User: The target is the YdhG-like domain-containing protein from Roseivirga.

Target sequence: MGKMKSYNTVEEYFADQSSEVLNKLQQLRQCILEAAPHAEEKINYGIPCYALIENGKRDQQVMMAGYKNHISFYPFPTAIDAFKEELAPYTTGKGTVQFKIEEKLPLDLIKQIVIFRVKELNSTP

Starting binder: QEIDKEELRKFRKFLRRVKGRGFSKELRRAFARLEKAPDEEFASVFEEVIAELEAQDEEKILQEVFNQLDDEERDEFISFFDYFLEYISKQ

This is the structural model for those sequences.
């Protein structure tokens, strides 16, 4: 019964979101683009993706998604490890962190995480 | 730098849980290879699977995976995928 959804652009993805989820995703997007103004915005896995290096693969990307009860941010495992203490209040996986829809996003922390990823990728040989 | 066997066990359990979701033939084959790979060979099998997906339309194939998963399963999948990507990048 479930139909496959396909998004070609972040704008198409946003158009399919509730207003509450969209508002949060736009805040998260703003954090990413402020920290990485040259990031390439695209769809990967059917969700918004930001390549931090030109033509960057998954390990050179951050991603985000809106869900029924939370927003997920996918900054990659190196960032989750690096910010483990600051992320302690949130539900995390190896490369994931969840933010409840009803709570304010930690915008400064999110920016710091993206800045860390950019610096990590620029200093890796 | 030993791959985390707990993560492998969890990933195999995850693959078994989602097995019947109507994935394409290519994805079913890829998941079966990953599920069946012995612990000591898993990293090389994962690399082979990634290379095969990249040779095809990776974005479309991975989007198909995501579309067959619920909200929590998507977070789980990305967590596993990212862990193994990080692991092989350190080798």
């Amino acid at each position: 019964m479930g139909k496959m959804k396909s998004y070609n652009t972040v704008e198409e993805y946003f158009a399919d979101q509730s207003s509450e989820v969209l508002n949060k995703l736009q805040q998260l997007r703003q954090c990413i683009l402020e920290a990485a103004p040259h990031a390439e915005e695209k769809i990967n896995y059917g969700i918004p993706c930001y390549a931090l290096i030109e033509n960057g693969k998954r390990d050179q990307q951050v991603m985000m998604a809106g869900y029924k009860n939370h927003i997920s941010f996918y900054p990659f495992p190196t960032a989750i490890d690096a910010f483990k203490e600051e992320l302690a209040p949130y539900t995390t996986g190896k490369g994931t962190v969840q933010f409840k829809i009803e709570e304010k996003l930690p915008l400064d922390l999110i920016k710091q995480i993206v800045i860390f990823r950019v610096k990590e990728l620029n200093s890796t040989p | 730098q030993e791959i985390d066997k707990e993560e492998l066990r969890k990933f195999r359990k995850f693959l078994r849980r989602v097995k019947g979701r109507g994935f394409s033939k290519e994805l079913r084959r890829a998941f079966a290879r990953l599920e069946k790979a012995p612990d000591e060979e898993f990293a090389s099998v994962f690399e082979e699977v990634i290379a095969e997906l990249e040779a095809q339309d990776e974005e479309k194939i991975l989007q198909e995976v995501f579309n067959q998963l619920d909200d929590e399963e998507r977070d789980e999948f990305i967590s596993f995928f990212d862990y193994f990507l990080e692991y092989i990048s350190k080798q």

Model: All structures and binding effects here are computed estimates, and none has been tested experimentally.

User: With the starting binder as the template, what do p.Asp71Trp and p.Asp82Tyr do?

Model: Binder Asp71 contacts target Tyr67 and Lys68, while Asp82 forms a salt bridge with target Arg58. The mutant is predicted to bind far more weakly. Both new rings find packing partners, but the bridge and a hydrogen bond to the Lys68 backbone disappear, probably outweighing that gain.

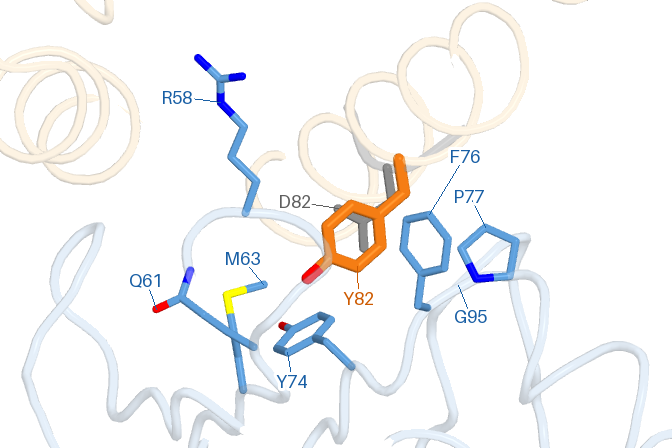
Binder p.Asp82Tyr near target Arg58, Tyr74 and Phe76, with the old side chain gray, the new one orange and target residues blue. These views use one predicted model apiece and draw its polar contacts as dashes; some don't hold up in repeat predictions, and the text doesn't count them.

User: What about p.Leu62Ile, p.Glu72Tyr and p.Leu85Ala?

Model: Leu62 touches target Tyr45, Glu72 hydrogen-bonds to target Gln98, and Leu85 lies against target Arg58 and Phe76. The predicted effect is negative. Ile62 keeps its partner and Tyr72 meets target His70 and Gln98, but Ala85 seems too short to maintain contact.

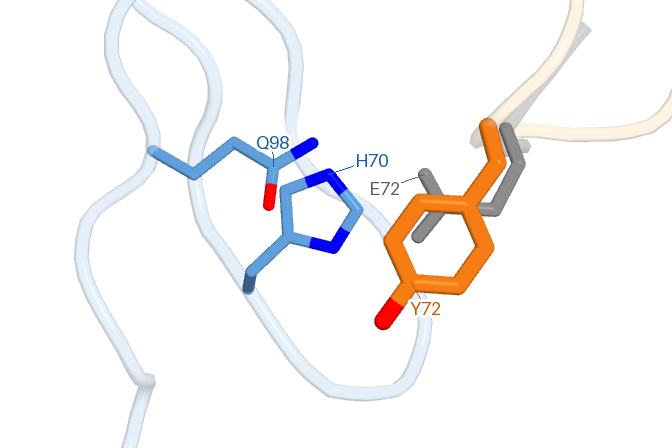
Binder p.Glu72Tyr beside target His70 and Gln98.

User: And p.Gln63Tyr with p.Asp82Arg?

Model: Gln63 rests on target Tyr45 and Gly46, and Asp82 pairs with target Arg58. This mutant underperforms greatly in silico. Both new residues hydrogen-bond to the target backbone, but a positive charge now faces Arg58, a likely penalty.

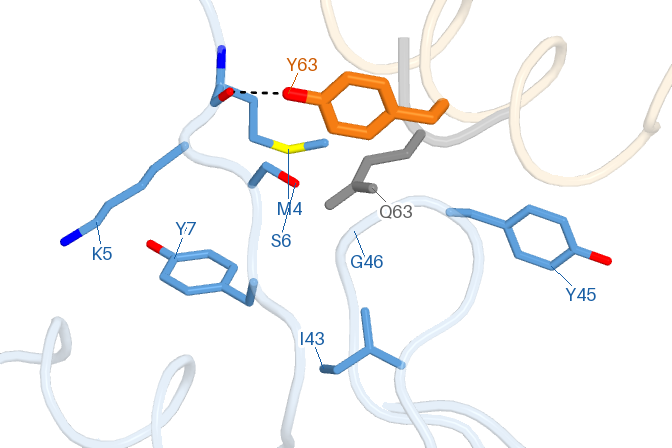
Binder p.Gln63Tyr near target Met4, Tyr45 and Gly46.

User: How do p.Glu64Asp, p.Asp71Glu and p.Glu86Arg fare?

Model: Glu64 touches target Met4, Asp71 meets target Tyr67 and Lys68, and Glu86 lies on target Phe76, Pro77 and Thr78. Predicted binding is weaker. Glu71 keeps its contacts and Arg86 bridges to target Asp81, but Asp64 disengages. Hydrogen bonds lost by binder Glu72 and Asp75 may contribute.

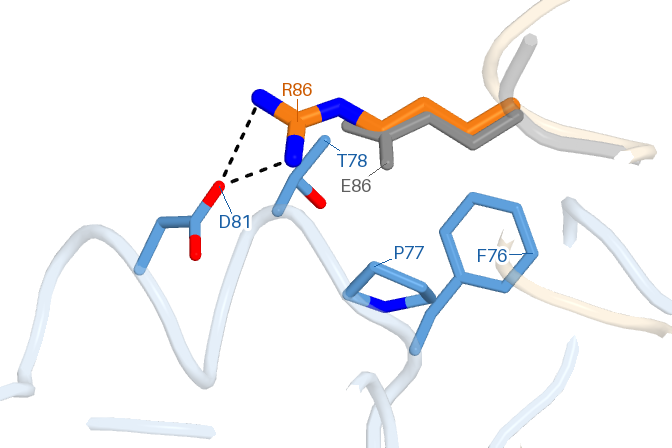
Binder p.Glu86Arg with target Phe76, Thr78 and Asp81.

User: What follows from p.Leu62Tyr, p.Gln63Asn and p.Asn67Ile?

Model: Leu62 and Gln63 contact target Tyr45, while Asn67 touches target Met4 and bonds to the target's Lys5 backbone. The mutant underperforms in silico. Tyr62 retains contact and Asn63 bonds to the target's Gly46 backbone, but nonpolar Ile67 only grazes the surface, possibly explaining the loss.

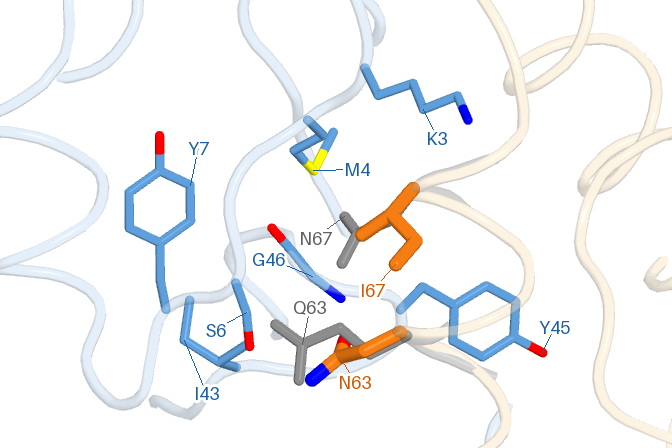
Binder p.Gln63Asn and p.Asn67Ile near target Met4, Tyr45 and Gly46.

User: Consider p.Glu54Phe, p.Leu62Val and p.Glu72Phe.

Model: Glu54 skims target Lys57, Leu62 meets target Tyr45, and Glu72 bonds to target Gln98. Here the predicted effect is negative. Phe54 finds no lasting partner, Val62 stays on Tyr45, and Phe72 leans on target His70 and Gln98, perhaps a poor exchange for a hydrogen bond.

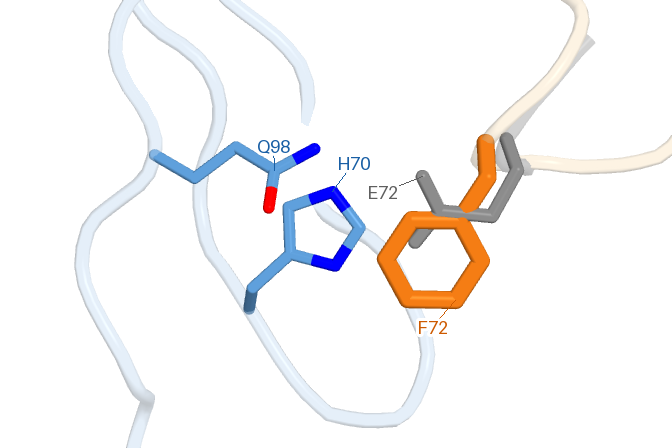
Binder p.Glu72Phe beside target His70 and Gln98.

User: What of p.Leu62Phe, p.Asp75Thr and p.Phe77Gly?

Model: Leu62 and Phe77 touch target Tyr45; Asp75 hydrogen-bonds to target His70, Ser72, Tyr74 and Gln98. Much weaker binding is predicted. Phe62 keeps its contact, but Thr75 bonds only to target Tyr67 and Tyr74. Gly77 gives up packing and may also loosen its helix.

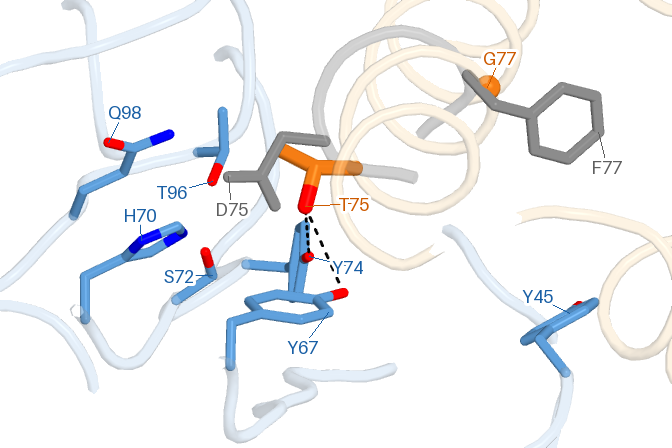
Binder p.Asp75Thr and p.Phe77Gly near target Tyr45, Tyr67 and Tyr74.

User: And p.Glu54Asp, p.Phe66Ile and p.Asp75Ser?

Model: Glu54 grazes target Lys57, Phe66 covers target Tyr45 and Ile47, and Asp75 holds its polar network. The predicted effect is strongly negative. Asp54 has no stable contact, Ile66 misses Ile47, and Ser75 appears too small to sustain the network.

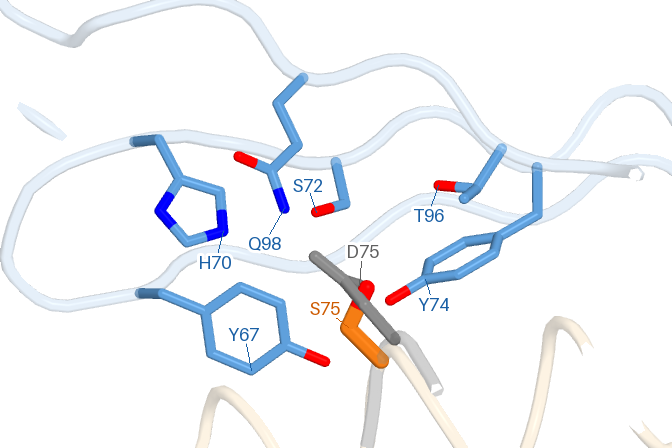
Binder p.Asp75Ser among target His70, Ser72, Tyr74 and Gln98.

User: How about p.Glu7Tyr with p.Glu86Leu?

Model: Glu7 touches target Lys94, and Glu86 sits on target Phe76 near the target's acidic Asp81. This mutant is predicted to bind more tightly and becomes the template. Binder Tyr7 stays against Lys94, while Leu86 contacts target Phe76 and Thr78, plausibly preserving packing without charge repulsion.

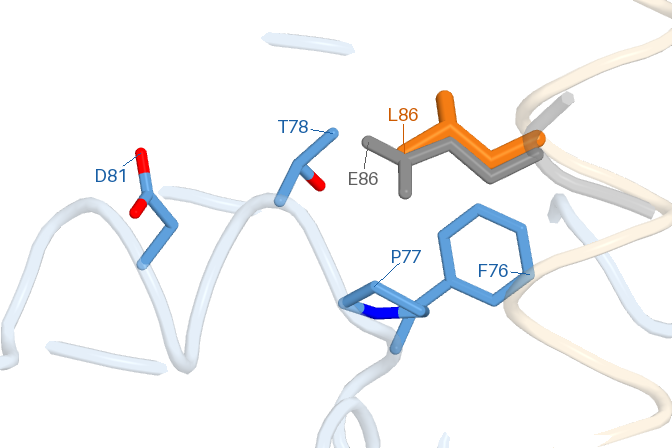
Binder p.Glu86Leu with target Phe76, Thr78 and Asp81.

User: What do p.Glu54Ile and p.Ser79Val do?

Model: In this template, Glu54 bridges to target Lys57, and Ser79 bonds to target Thr96 and the backbone of target Lys94 and Gly95. In silico, the mutant underperforms badly. Ile54 loses contact and Val79 merely rests against that loop, so the missing polar interactions are the likely cause.

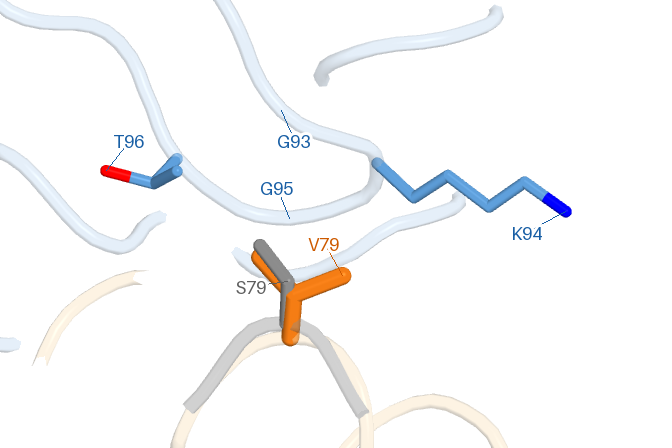
Binder p.Ser79Val beside target Gly93, Lys94, Gly95 and Thr96.

User: And p.Phe66Trp with p.Asp75Leu?

Model: Phe66 contacts target Tyr45 and Ile47, and Asp75 bonds into the polar patch around target Ser72. Binding is predicted to be far weaker. Trp66 adds a bond to the Tyr45 backbone, but Leu75 only touches target Tyr74, probably leaving polar groups unsatisfied.

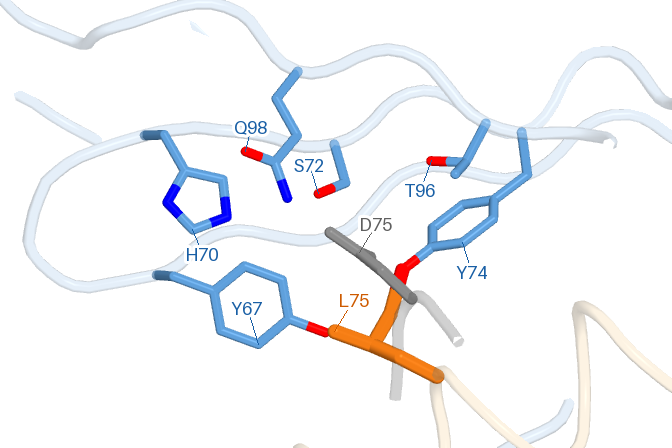
Binder p.Asp75Leu among target His70, Ser72, Tyr74 and Gln98.

User: What happens with p.Asp4Tyr and p.Phe81His?

Model: Binder Asp4 brushes target Lys94, and binder Phe81 brushes target Tyr45. The predicted effect is negative. Tyr4 makes no lasting contact, whereas His81 bonds to Tyr45 and touches target Arg58. These contacts do not explain the decline.

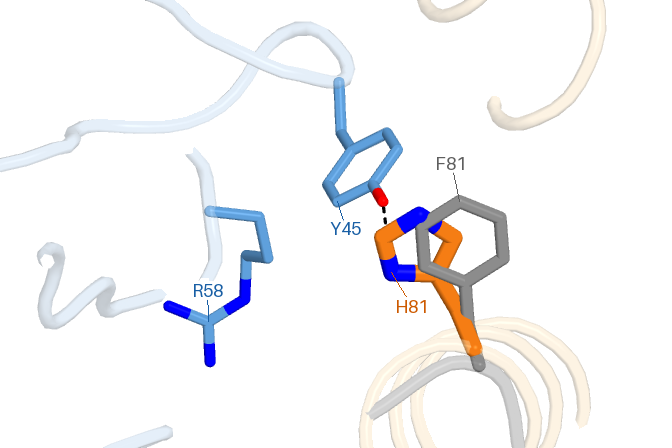
Binder p.Phe81His near target Tyr45 and Arg58.

User: Consider p.Leu27Val, p.Leu62Met and p.Ile78Met.

Model: Leu27 has no regular target partner, Leu62 touches target Tyr45, and Ile78 meets target Tyr45, Met63, Tyr74 and Thr96. The mutant outperforms in silico, so all three replacements enter the template. Val27 remains unengaged, Met62 keeps Tyr45, and Met78 spans target Tyr45, Arg58 and Tyr74. Flexible methionine may fit better, though no replacement is isolated.

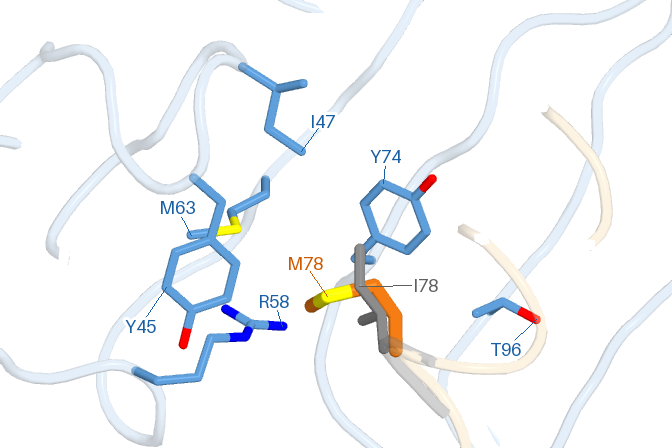
Binder p.Ile78Met among target Tyr45, Arg58 and Tyr74.

User: What about p.Gln63Glu and p.Arg74Lys?

Model: Gln63 lies on target Tyr45 and Gly46, and binder Arg74 on target Tyr67. Predicted binding is essentially unchanged, and the template stays. Both replacements preserve those contacts; a new bond from Glu63 to target Ser6 apparently adds little.

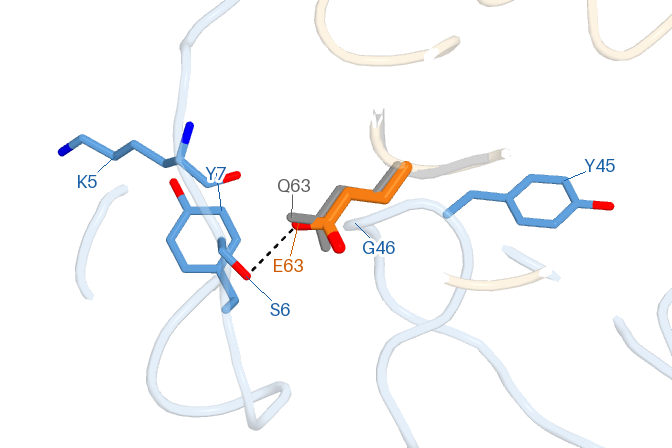
Binder p.Gln63Glu near target Ser6, Tyr45 and Gly46.

User: And p.Phe66Leu, p.Asp75Glu and p.Phe81Tyr?

Model: Phe66 covers target Tyr45 and Ile47, Asp75 makes its hydrogen bonds, and Phe81 skims target Tyr45 and Arg58. This mutant is predicted to bind more weakly. Tyr81 settles against Arg58, Leu66 loses Ile47, and Glu75 exchanges target Gln98 for Thr96. The longer acid may disturb binder Asp71 and Glu72, which both lose hydrogen bonds.

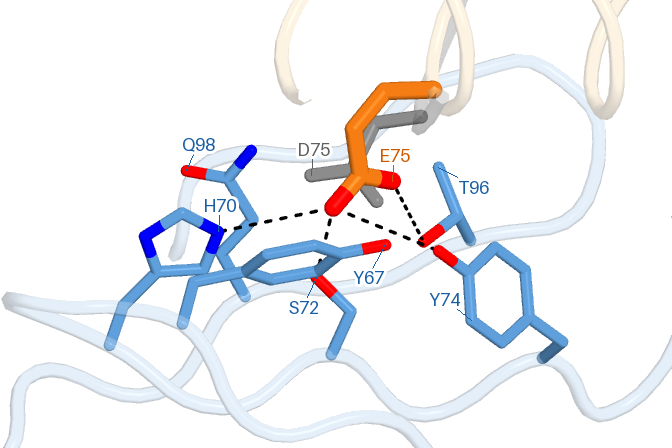
Binder p.Asp75Glu among target His70, Ser72, Tyr74 and Thr96.

User: How do p.Tyr7Glu, p.Glu54Tyr and p.Asp71Trp fare?

Model: Binder Tyr7 touches target Lys94, Glu54 pairs with target Lys57, and Asp71 bonds to the target's Lys68 backbone. The combination underperforms in silico. Glu7 gains a salt bridge to Lys94, but Tyr54 and Trp71 offer only packing in place of polar links, which probably costs more.

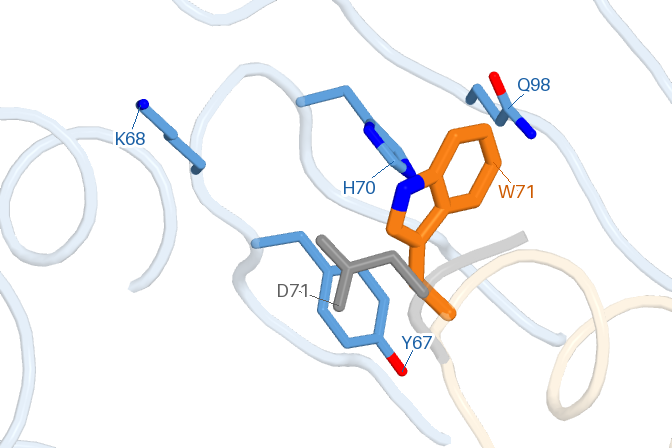
Binder p.Asp71Trp beside target Tyr67, Lys68 and His70.

User: What of p.Ile3Met with p.Glu59Ser?

Model: Ile3 lacks a steady partner, and Glu59 rests on target Asn44. The predicted effect is about neutral, leaving the template unchanged. Met3 stays unengaged, while Ser59 bonds to Asn44 and the target's Tyr45 backbone, perhaps just replacing bonds to water.

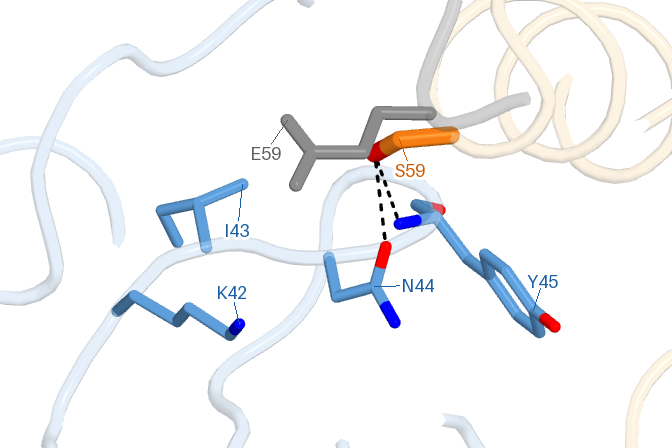
Binder p.Glu59Ser near target Asn44 and Tyr45.

User: And p.Glu59Asp, p.Phe81Tyr and p.Leu86Val?

Model: Glu59 meets target Asn44, Phe81 grazes target Tyr45 and Arg58, and Leu86 touches target Phe76 and Thr78. In silico the mutant roughly matches the template, which is retained. Asp59 bonds to the Tyr45 backbone, Tyr81 contacts Arg58, and Val86 meets target Phe76 and Pro77. Contacts lost by binder Phe66 and Asn67 may offset any gains.

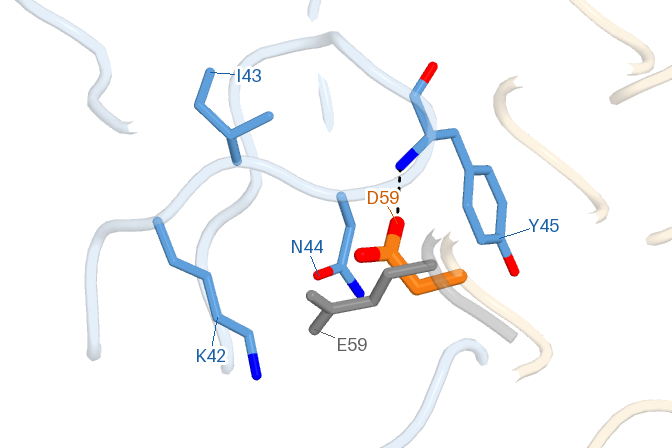
Binder p.Glu59Asp near target Asn44 and Tyr45.

User: What do p.Glu59Asp, p.Asp71Glu and p.Asp75Leu do?

Model: Glu59 touches target Asn44, Asp71 bonds to the target's Lys68 backbone, and Asp75 engages the polar patch. The mutant is predicted to bind much more weakly. Asp59 makes only glancing contact, while Glu71 and Leu75 pack without hydrogen bonding, again suggesting that this region needs well-placed polar partners.

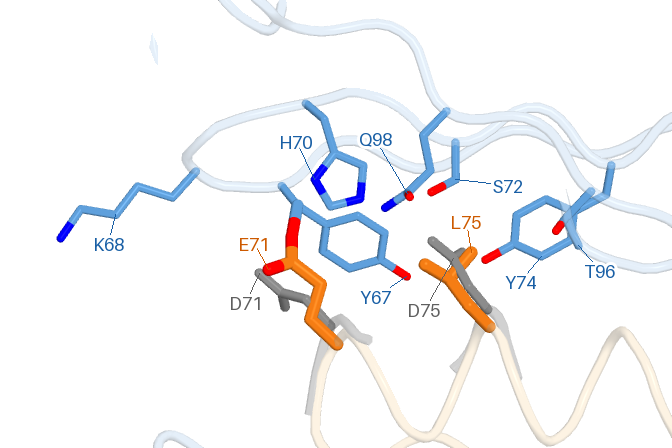
Binder p.Asp75Leu and p.Asp71Glu near target Lys68, His70, Tyr74 and Gln98.

User: Which design is best overall?

Model: The predictions favor the template carrying p.Glu7Tyr, p.Leu27Val, p.Leu62Met, p.Ile78Met and p.Glu86Leu, which outperforms the starting binder in silico.

Its sequence: QEIDKEYLRKFRKFLRRVKGRGFSKEVRRAFARLEKAPDEEFASVFEEVIAELEAQDEEKIMQEVFNQLDDEERDEFMSFFDYFLLYISKQ

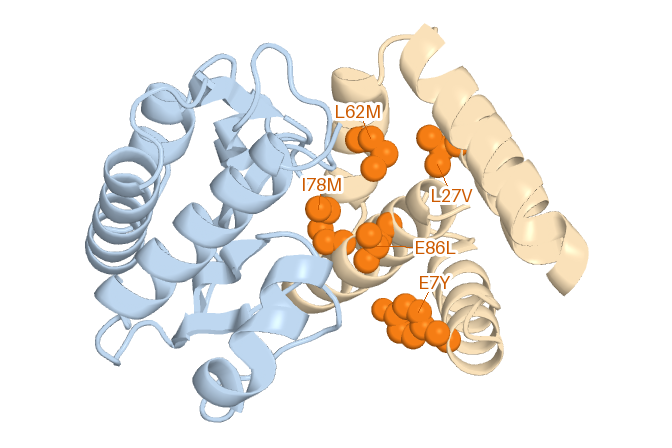
The final complex, with the target pale blue, the binder pale orange and side chains that differ from the start as orange spheres.

User: What does this target want from a binder?

Model: The predictions favor short polar side chains along the binder's fifth helix: Asp75 against target His70, Ser72, Tyr74 and Gln98, Asp71 at the target's Lys68 backbone, Ser79 at the target's Lys94 loop, and Asp82 opposite target Arg58. Around these they favor hydrophobic packing, with binder Met62, Phe66 and Met78 on target Tyr45, and binder Leu85 and Leu86 on target Phe76. Binder positions 59, 63 and 74 appear to tolerate some polar alternatives.

The models argue against replacing Asp75, even with glutamate, reversing the charge at binder position 82, or trading hydrogen bonds and salt bridges for bulky nonpolar groups. They also hint that an acid near target Asp81 is best avoided. Because every mutant combines replacements, each single-position preference remains an inference.